User: I have an antibody Fv designed against a TlpA family protein disulfide reductase from a Pyrinomonadaceae bacterium.

Target: MNETNPTTNVAGGKAEPVLNANGGASVKAGSGTSNALPASVMSVEIKALDGGAFKLSDYAGKVVVLDLWATWCPPCRDEIPHLVELSKEYQAQGLEVIGLDVDPLQDDAETVRDFAQEFAINYKIGWAERDLAASLMRGNGSIPQTLVITRDGRVLEHFIGYHPRRTPAKMRQAIEQALKM

Starting design: VH: EVQLVESGGALVQPGRSLRLSCAASGFTSHKYDEHWVRQAPGKGLEWVSGIFTTVKRTGYADSVKGRFTISRDNAKNSLYLQVNSLRAEDTALYYCVKIDWDSDIDDDEEYYSTYWGQGTLVTVSS VL: DIVMTQFPLSLPVTPGEPASISCRSSQSMLQFYGLTMLDWYLQKPGQSPQLLIYLGTKLASGVPDRFSGSGSGTDFTLKISRVEAEDVGVYYCMQGGRRLTFGQGTRLEIK

Co-folded model of the target and the binder:
């Protein structure tokens, strides 16, 4: 140890709590056909974690919860146990939960596989490449985002962020509403 | 008090190996992402390798993949970099870096902290 | 990998004048809670890098408020409202997450 450096242990400042500022916001769909996902989005081929491919159109007739996330994202990690629970609870009633990782440059397949094992993810995982991610996120680069999609491909509700006290109930309500339609 | 102390740098001939160590003290958790970052003389900062604790994976820059191995000993609170098949371009000051981004701290606030050691010098010359 | 490009690479400044350093990422950077994993470091001569700005906009402890960070997407800026002699050194932007990616550095010098 021959180097002298008086600033070798620089700690960052205390971060303010951010959960209340960004958590649980959502946009509900209006009536009409304007909230339908484009055919191009529904038909794009999505690379799956398990090595295959799938399309959102493969899930027509099911209610889809589509989660846009990354492994390094703290609120994404807070949301995932809730999504696992919802998947288990509602799958028999026609719910499909699908997680799309939106950061393939930092989240390669090995990283996502290990993450999914650690979090006991029980639902389909793939990657949203740039154009798909941009279309689904509507130009908002915040994560997580969660879309509740009806059986006929309409976005019933679009959640931006996750609040552990508020989002679970709102998301469950949206899912139950979509399942009844 | 948080401290990171690197060691193991030396003057060596090309093709040789070294083991770099980083002893950490004052940390209360093993949840940090931990990295080696190097700086060749007169050059900028270059990420070399990392251990990503939350996903239990390691990463390597393309320039060192296959030659360098990062590892951690939790009992000794130490980070290691085994540097094999050294080349002249590996000459650099090697920094140990820890980044804490976690909400596990008891007051419900997220903390972002970065810690850098003073570096250990590796010189590869014939 | 994401590439971080800084400009200018050399920045001579008269003391008391403002300075601005830009950092551009090769792809749009994601946010969470309105924050981006983009840090700014200053490396003074003979020292380890020290954190100035974290998560795009937040001042690190002990950093004077004449430093500020801004930007989103692909374009990020570090500003110094009034340069002082102790600000000499090399400034780096760094993209965080899993793999760390540094800009090439901007050398700030007194004219």
């Amino acid at each position: 140890m021959n180097e002298t450096n008086p600033t070798t242990n620089v700690a960052g400042g205390k971060a303010e709590p951010v959960l209340n500022a960004n958590g649980g916001a959502s946009v509900k769909a209006g009536s009409g056909t304007s909230n339908a996902l484009p055919a191009s989005v529904m038909s794009v081929e999505i690379k799956a974690l398990d090595g295959g491919a799938f399309k959102l159109s493969d899930y027509a007739g099911k209610v889809v919860v589509l989660d846009l996330w990354a492994t390094w994202c703290p609120p994404c990690r807070d949301e995932i146990p809730h999504l696992v629970e919802l998947s288990k609870e509602y799958q028999a009633q026609g719910l499909e939960v699908i997680g799309l990782d939106v950061d393939p440059l930092q989240d390669d397949a090995e990283t996502v596989r290990d993450f999914a094992q650690e979090f006991a993810i029980n639902y389909k995982i793939g990657w949203a490449e740039r154009d798909l991610a941009a279309s689904l996120m509507r130009g908002n680069g915040s994560i997580p985002q969660t879309l509740v999609i009806t059986r006929d491909g309409r976005v019933l509700e679009h959640f931006i962020g996750y609040h552990p006290r508020r989002t679970p109930a709102k998301m469950r309500q949206a899912i139950e509403q979509a399942l009844k339609m | 008090e948080v401290q990171l102390v690197e060691s193991g740098g030396a003057l060596v001939q090309p093709g040789r190996s070294l083991r770099l160590s980083c002893a950490a003290s004052g940390f209360t958790s093993h949840k940090y992402d931990e990295h080696w970052v190097r700086q060749a003389p007169g050059k900028g900062l270059e990420w070399v390798s990392g251990i990503f604790t939350t996903v239990k994976r390691t990463g390597y820059a393309d320039s060192v993949k296959g030659r360098f191995t990062i590892s951690r000993d939790n009992a000794k609170n130490s980070l290691y970099l085994q540097v094999n098949s050294l080349r002249a371009e590996d000459t650099a000051l090697y920094y140990c870096v820890k980044i804490d981004w976690d909400s596990d701290i008891d007051d419900d606030e997220e903390y972002y902290s970065t810690y850098w050691g003073q570096g250990t010098l590796v010189t590869v010359s014939s | 990998d994401i590439v971080m490009t800084q400009f200018p690479l050399s920045l001579p400044v008269t003391p008391g004048e403002p300075a601005s350093i830009s950092c551009r990422s090769s792809q749009s950077m994601l946010q969470f809670y309105g924050l981006t994993m983009l840090d700014w470091y200053l490396q003074k001569p003979g020292q380890s890098p020290q954190l100035l700005i974290y998560l795009g906009t937040k001042l690190a402890s002990g950093v004077p408020d004449r430093f500020s960070g801004s930007g989103s997407g692909t374009d990020f800026t570090l500003k110094i409202s009034r340069v002082e002699a102790e600000d000499v050194g090399v400034y780096y932007c760094m993209q965080g997450g899993r793999r760390l990616t540094f800009g090439q550095g901007t050398r700030l010098e007194i004219k």

How does it sit?

Reply: The structures and binding effects here all come from computer prediction, with no laboratory measurement behind them. Numbering runs sequentially along each chain.

Light CDR-L1 supplies much of the interface. Light L30 rests against target W72, V102, D103 and I143, light F32 covers target W72, P74 and P75, and light Q31 pairs its backbone with target G141 and I143. In CDR-L3, light R98 and R99 make backbone hydrogen bonds to target Q106. Heavy V55 touches target T111 and F115, while heavy R57 forms salt bridges with target E110 and D114.

User: Would heavy V55->T with light R98->K be a step backward?

Reply: Yes, predicted binding worsens greatly, and no reliable pose emerges. Threonine puts a hydroxyl into the CDR-H2 contact with target T111 and F115. Lysine replaces an arginine that lies against target W72 and bonds to the T71 backbone. Neither substitution can be blamed individually, and the starting sequence remains the working design.

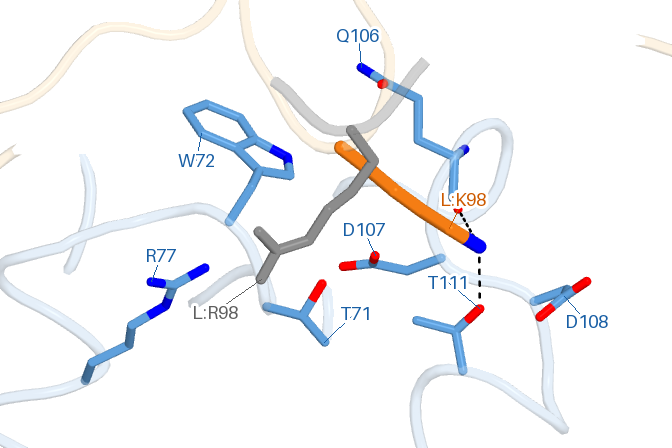
Light R98->K near target T71, W72, R77 and Q106, with the old side chain gray, the new one orange and target residues blue. Throughout, dashed lines are the polar contacts of just the one model drawn; some don't hold up in repeat predictions, and the text doesn't count them.

User: I'm thinking about heavy S103->Y with light R98->K. Worth it?

Reply: Probably, yes. A gain in binding is predicted. Light R98 sits near the like charge of target R77, whereas K98 lies along target Q106, bonds to its backbone and forms a salt bridge with D107. Heavy 103, in CDR-H3, has no lasting contact as either residue, but the pose shifts so that heavy I105 and D106 meet target P164 and R165. The credit belongs to the pair, and both enter the working design.

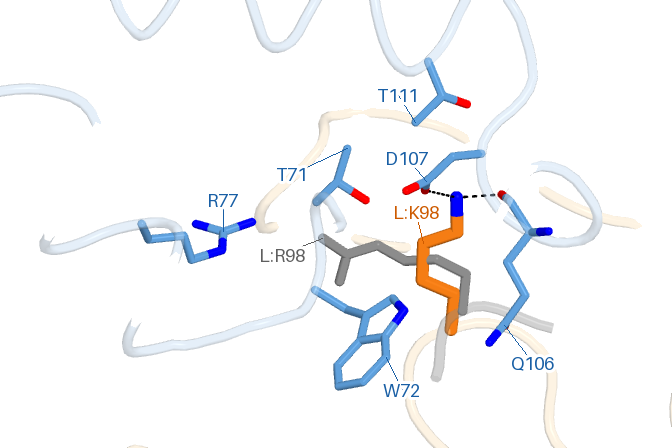
Light R98->K beside target W72, R77, Q106 and D107.

User: How does binding shift, if at all, with heavy D106->T and light L35->I?

Reply: It shifts downward in the prediction. Threonine keeps the contact with target P164 but loses the aspartate's salt bridge to R165. Neither residue at light 35 holds onto the target. The missing charge pair is a plausible cause, though the two substitutions are not separated. Neither is kept.

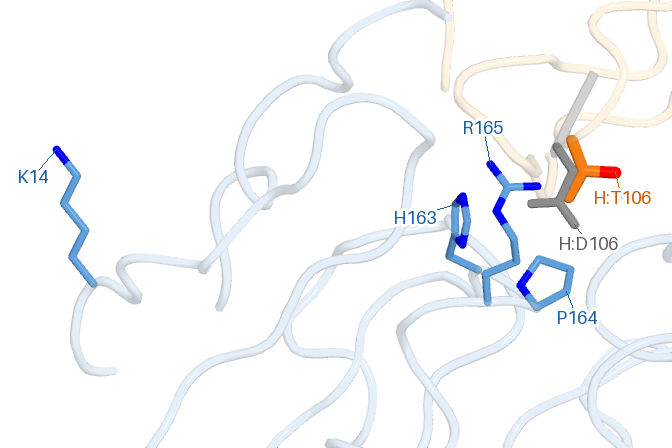
Heavy D106->T near target H163, P164 and R165.

User: Which better describes light G96->H, stronger than the working design or weaker?

Reply: Neither; it is predicted to bind about equally. This CDR-L3 glycine only grazes target Q106, and histidine finds no consistent partner. The Fv adopts a different pose with no evident benefit, so glycine stays.

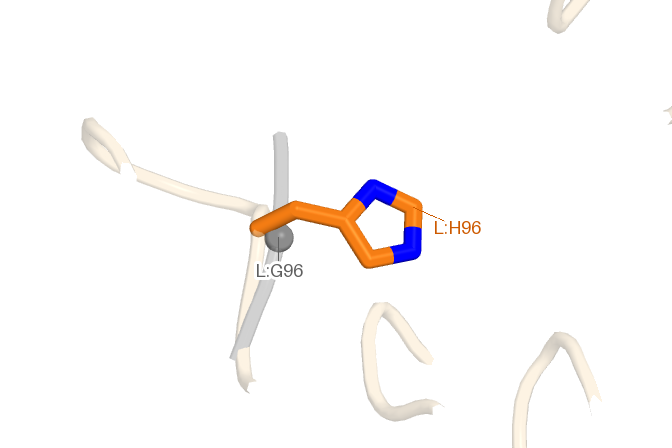
Light G96->H with the old binder overlaid on the new pose and no target residue close enough to draw.

User: I need something at least as good as the working design. Does light G34->V clear that bar?

Reply: No, its predicted binding falls far short, with no dependable pose. Light G34 has no stable target contact, but it directly follows the interface residues of CDR-L1. Glycine permits backbone angles and tight spaces that a branched valine does not, so the loop may need it for its shape.

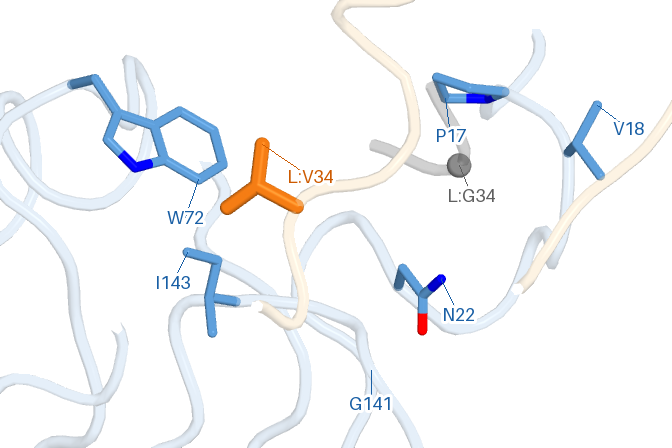
Light G34->V overlaid on the earlier pose, near target N22, W72, G141 and I143.

User: Would light Y33->I set the binder back?

Reply: Yes, severely, according to the prediction, which cannot place the variant with confidence. The tyrosine lies against target G23 and P75 and hydrogen bonds to the backbone of Y162. Isoleucine has neither a flat ring to lay against proline nor a hydroxyl, and either loss could matter. Tyrosine stays.

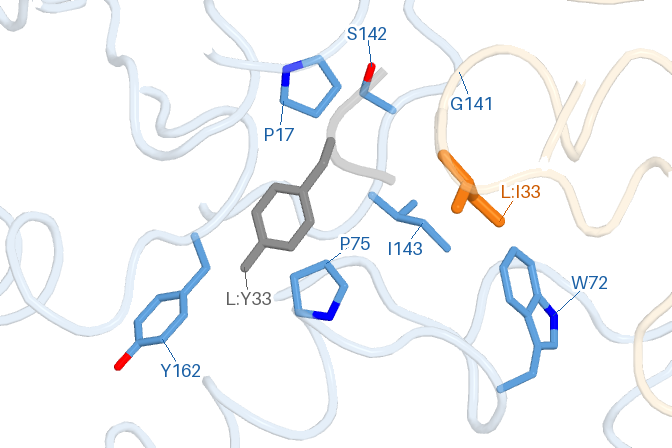
Light Y33->I overlaid on the earlier pose, near target P75, I143 and Y162.

User: Is light K98->G worth making?

Reply: Not for binding; little change is expected. Glycine keeps the backbone hydrogen bond to target Q106 but gives up the side-chain contacts, including the D107 salt bridge. The pose adjusts, bringing heavy Y103 against target L19 while heavy V55 and D106 ease off T111 and R165. The lysine's salt bridge thus looks dispensable, and the earlier gain may owe more to removing arginine or adding heavy Y103. The working design keeps K98.

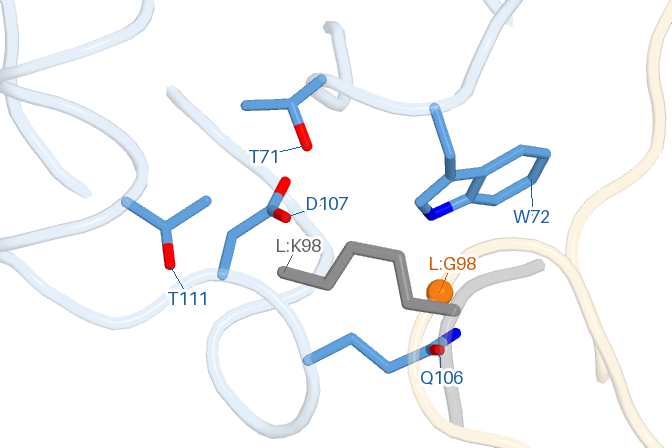
Light K98->G near target W72, Q106 and D107.

User: Can you tell me which way binding moves with light G34->W?

Reply: Sharply downward, as computed, and again no trustworthy pose appears. There is no glycine contact to lose. With both valine and tryptophan faring so badly, the likely explanation is that this part of CDR-L1 needs glycine's flexibility or small size.

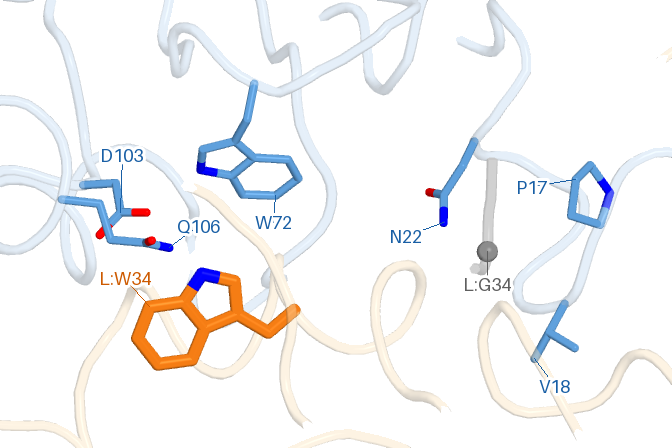
Light G34->W overlaid on the earlier pose, near target P17, V18, N22 and W72.

User: Do light Y33->F and light G96->I together make a stronger binder or a weaker one?

Reply: A weaker one, by prediction. Phenylalanine still meets target P75 but loses G23 and the hydrogen bond to Y162. Light I96 makes no firm contact. As the pose moves, heavy K31 gains a salt bridge with target D78 and heavy R57 loses its own with E110. A pose survives here, unlike with isoleucine at light 33, suggesting that the ring matters. The hydroxyl may help too, but light I96 could also explain the drop. Both are discarded.

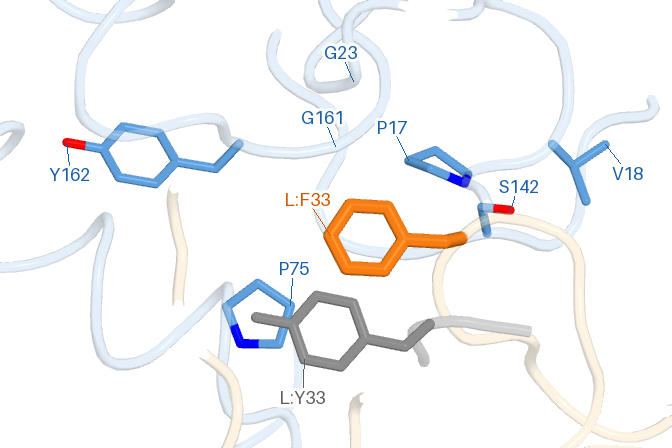
Light Y33->F near target G23, P75 and Y162.

User: Does heavy Y103->K at least match the working design?

Reply: No, it is predicted to fall short. Neither side chain touches the target consistently, and the shifted pose even adds contacts from light Q31 to target S142 and light K98 to W72. The contacts do not explain the loss. Tyrosine may support the shape of CDR-H3, and it stays.

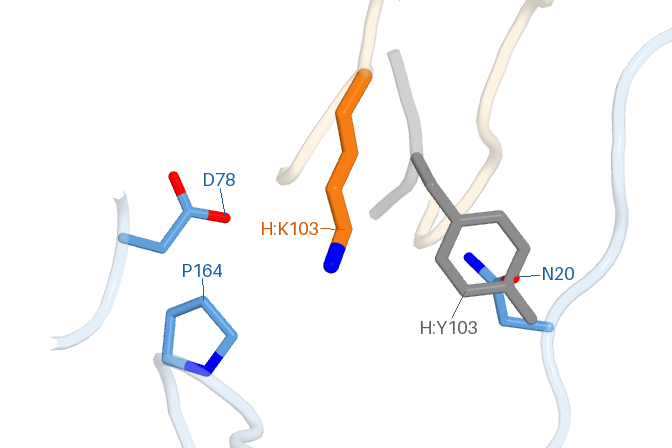
Heavy Y103->K near target N20, D78 and P164, with the old binder overlaid on the new pose.

User: Would light R99->N be a step backward?

Reply: No, it is a predicted step forward. The arginine's backbone hydrogen bond to target Q106 goes, and asparagine forms no lasting replacement. Instead the Fv resettles. Heavy R57 leaves target E110, and heavy V55 moves from T111 to nestle against P74 and R77, with a backbone hydrogen bond to R77. The benefit probably comes from this new seating. Light N99 joins the working design.

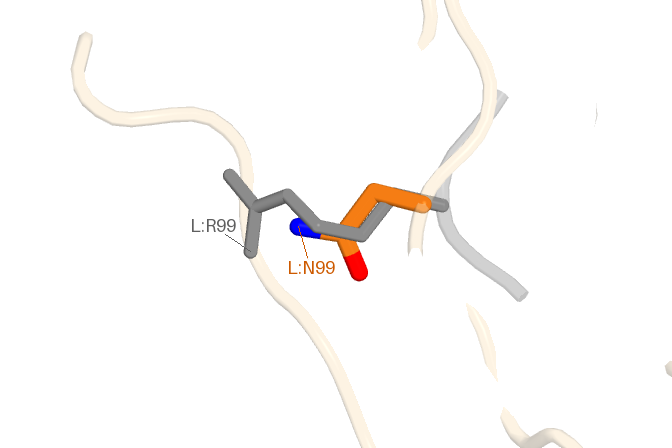
Light R99->N with the old binder overlaid on the new pose and no target residue near enough to show.

User: I'm considering heavy F52->Y. Any point?

Reply: Probably not; binding is predicted to fall steeply. Neither ring engages the target steadily, yet nearby heavy V55 loses its hold on target P74 and R77. New contacts, including heavy W101 with target P74 and light M37 with W72, do not compensate. The added hydroxyl may disturb how CDR-H2 sits, so phenylalanine stays.

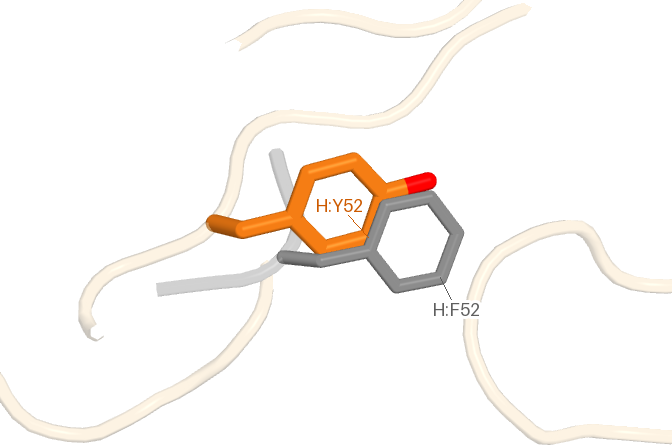
Heavy F52->Y with the old binder overlaid on the new pose and no target residue within drawing range.

User: How does binding shift with heavy V55->T alone?

Reply: The prediction shifts downward. Valine fits against target P74 and R77, whereas threonine only brushes D114, F115 and E118. Light I2, Q27 and Q31 also lose contacts with target Q106, D103 and G141, respectively. Since the two side chains are similar in shape, the position seems to prefer a nonpolar one. That fits the earlier variant containing T55, and valine is retained.

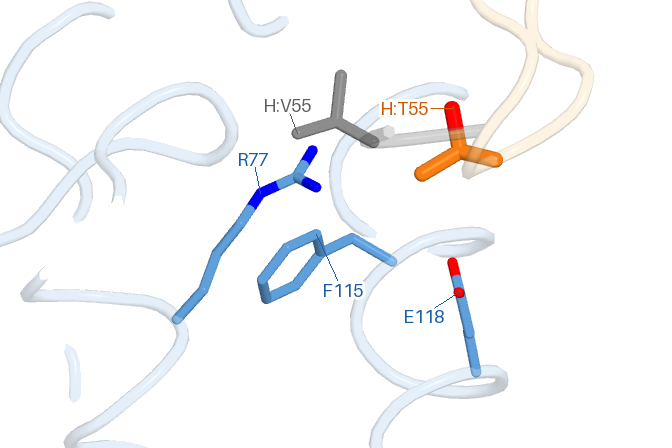
Heavy V55->T near target R77, F115 and E118, with the old binder overlaid on the new pose.

User: Is light L30->F stronger or weaker than the working design?

Reply: It is modelled as weaker. Phenylalanine keeps leucine's contacts with target W72, V102 and I143 and reaches M137 too. However, light Q27 loses its hydrogen bond to target D103, and light Q31 stops lying against G141. The larger ring probably nudges CDR-L1 out of place, so leucine remains.

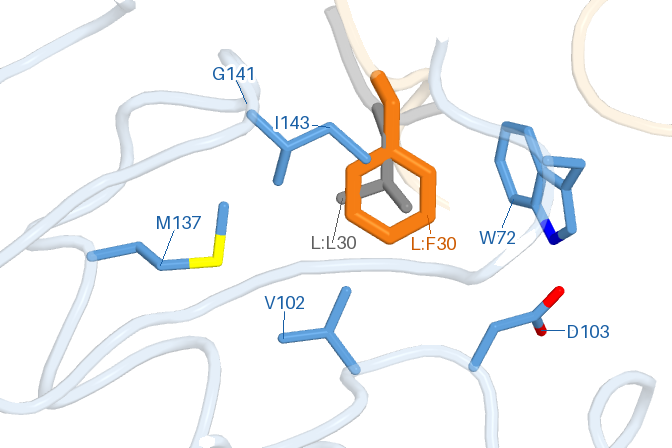
Light L30->F among target W72, V102, M137 and I143.

User: Does heavy D104->N with heavy D107->G hold the working design's level?

Reply: No, predicted binding lands far below it. Heavy D104 has no regular partner and D107 only skims target K14, while both replacements just graze P17. The pose shifts, and light I2, Q27 and Q31 again lose contacts. Removing two negative charges and adding a flexible glycine may reshape CDR-H3, but their effects cannot be separated. Both aspartates stay.

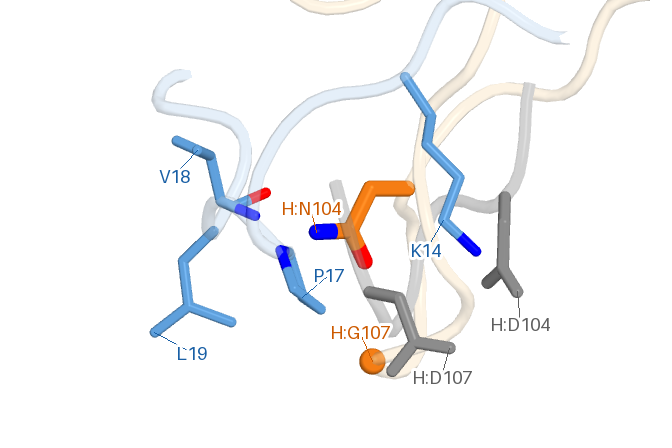
Heavy D104->N and D107->G near target K14, P17, V18 and L19.

User: Would light S61->D cost anything?

Reply: No, the prediction is more like standing still. This CDR-L2 position has no persistent target contact with either residue. A shift in pose gives light G34 a backbone hydrogen bond to target S142, without an evident gain. Serine stays.

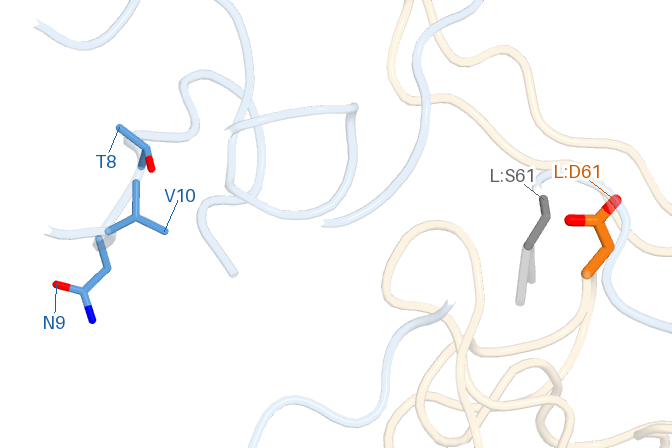
Light S61->D near target T8, N9 and V10.

User: Which design comes out best overall?

Reply: The one carrying heavy S103->Y, light R98->K and light R99->N. It is predicted to bind far better than the start, with moderate confidence in its interface.

Final design: VH: EVQLVESGGALVQPGRSLRLSCAASGFTSHKYDEHWVRQAPGKGLEWVSGIFTTVKRTGYADSVKGRFTISRDNAKNSLYLQVNSLRAEDTALYYCVKIDWDYDIDDDEEYYSTYWGQGTLVTVSS VL: DIVMTQFPLSLPVTPGEPASISCRSSQSMLQFYGLTMLDWYLQKPGQSPQLLIYLGTKLASGVPDRFSGSGSGTDFTLKISRVEAEDVGVYYCMQGGKNLTFGQGTRLEIK

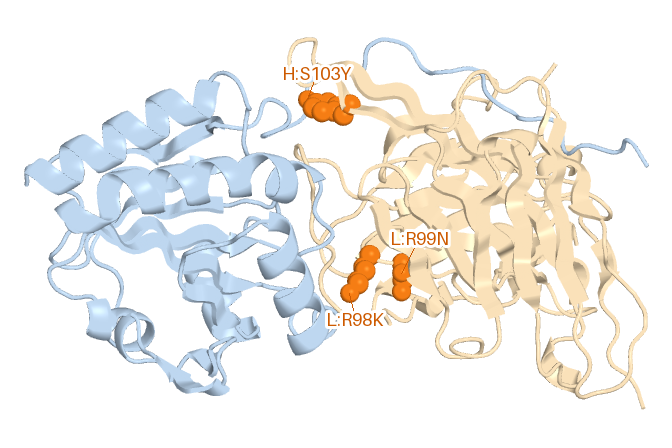
The whole final complex, with the target pale blue, the binder pale orange and side chains that differ from the start as orange spheres.

User: What does this target want from a binder?

Reply: The predictions favor a snug CDR-L1 over the hydrophobic surface around target W72, P74, P75 and I143. That means leucine rather than a larger ring at light 30, aromatic side chains at light 32 and 33, and glycine at light 34. Light Q31 adds backbone pairing with target G141 and I143, and light Q27 bonds to D103. Light F32, Q31 and Q27 are never varied, so their roles rest on contacts alone.

Around that core, the predictions favor nonpolar heavy V55 against target P74 and R77, and probably acidic heavy D106 opposite R165. Light K98 reaches target Q106 and D107, although glycine does about as well there before light 99 changes. Asparagine is preferred to arginine at light 99, and tyrosine to lysine at heavy 103.

They argue against bulk at light 34, isoleucine at light 33, an added hydroxyl at heavy 52 or 55, and replacing heavy D104 and D107 together. Several of these positions hardly touch the target, so a lack of contact does not make a residue safe to change.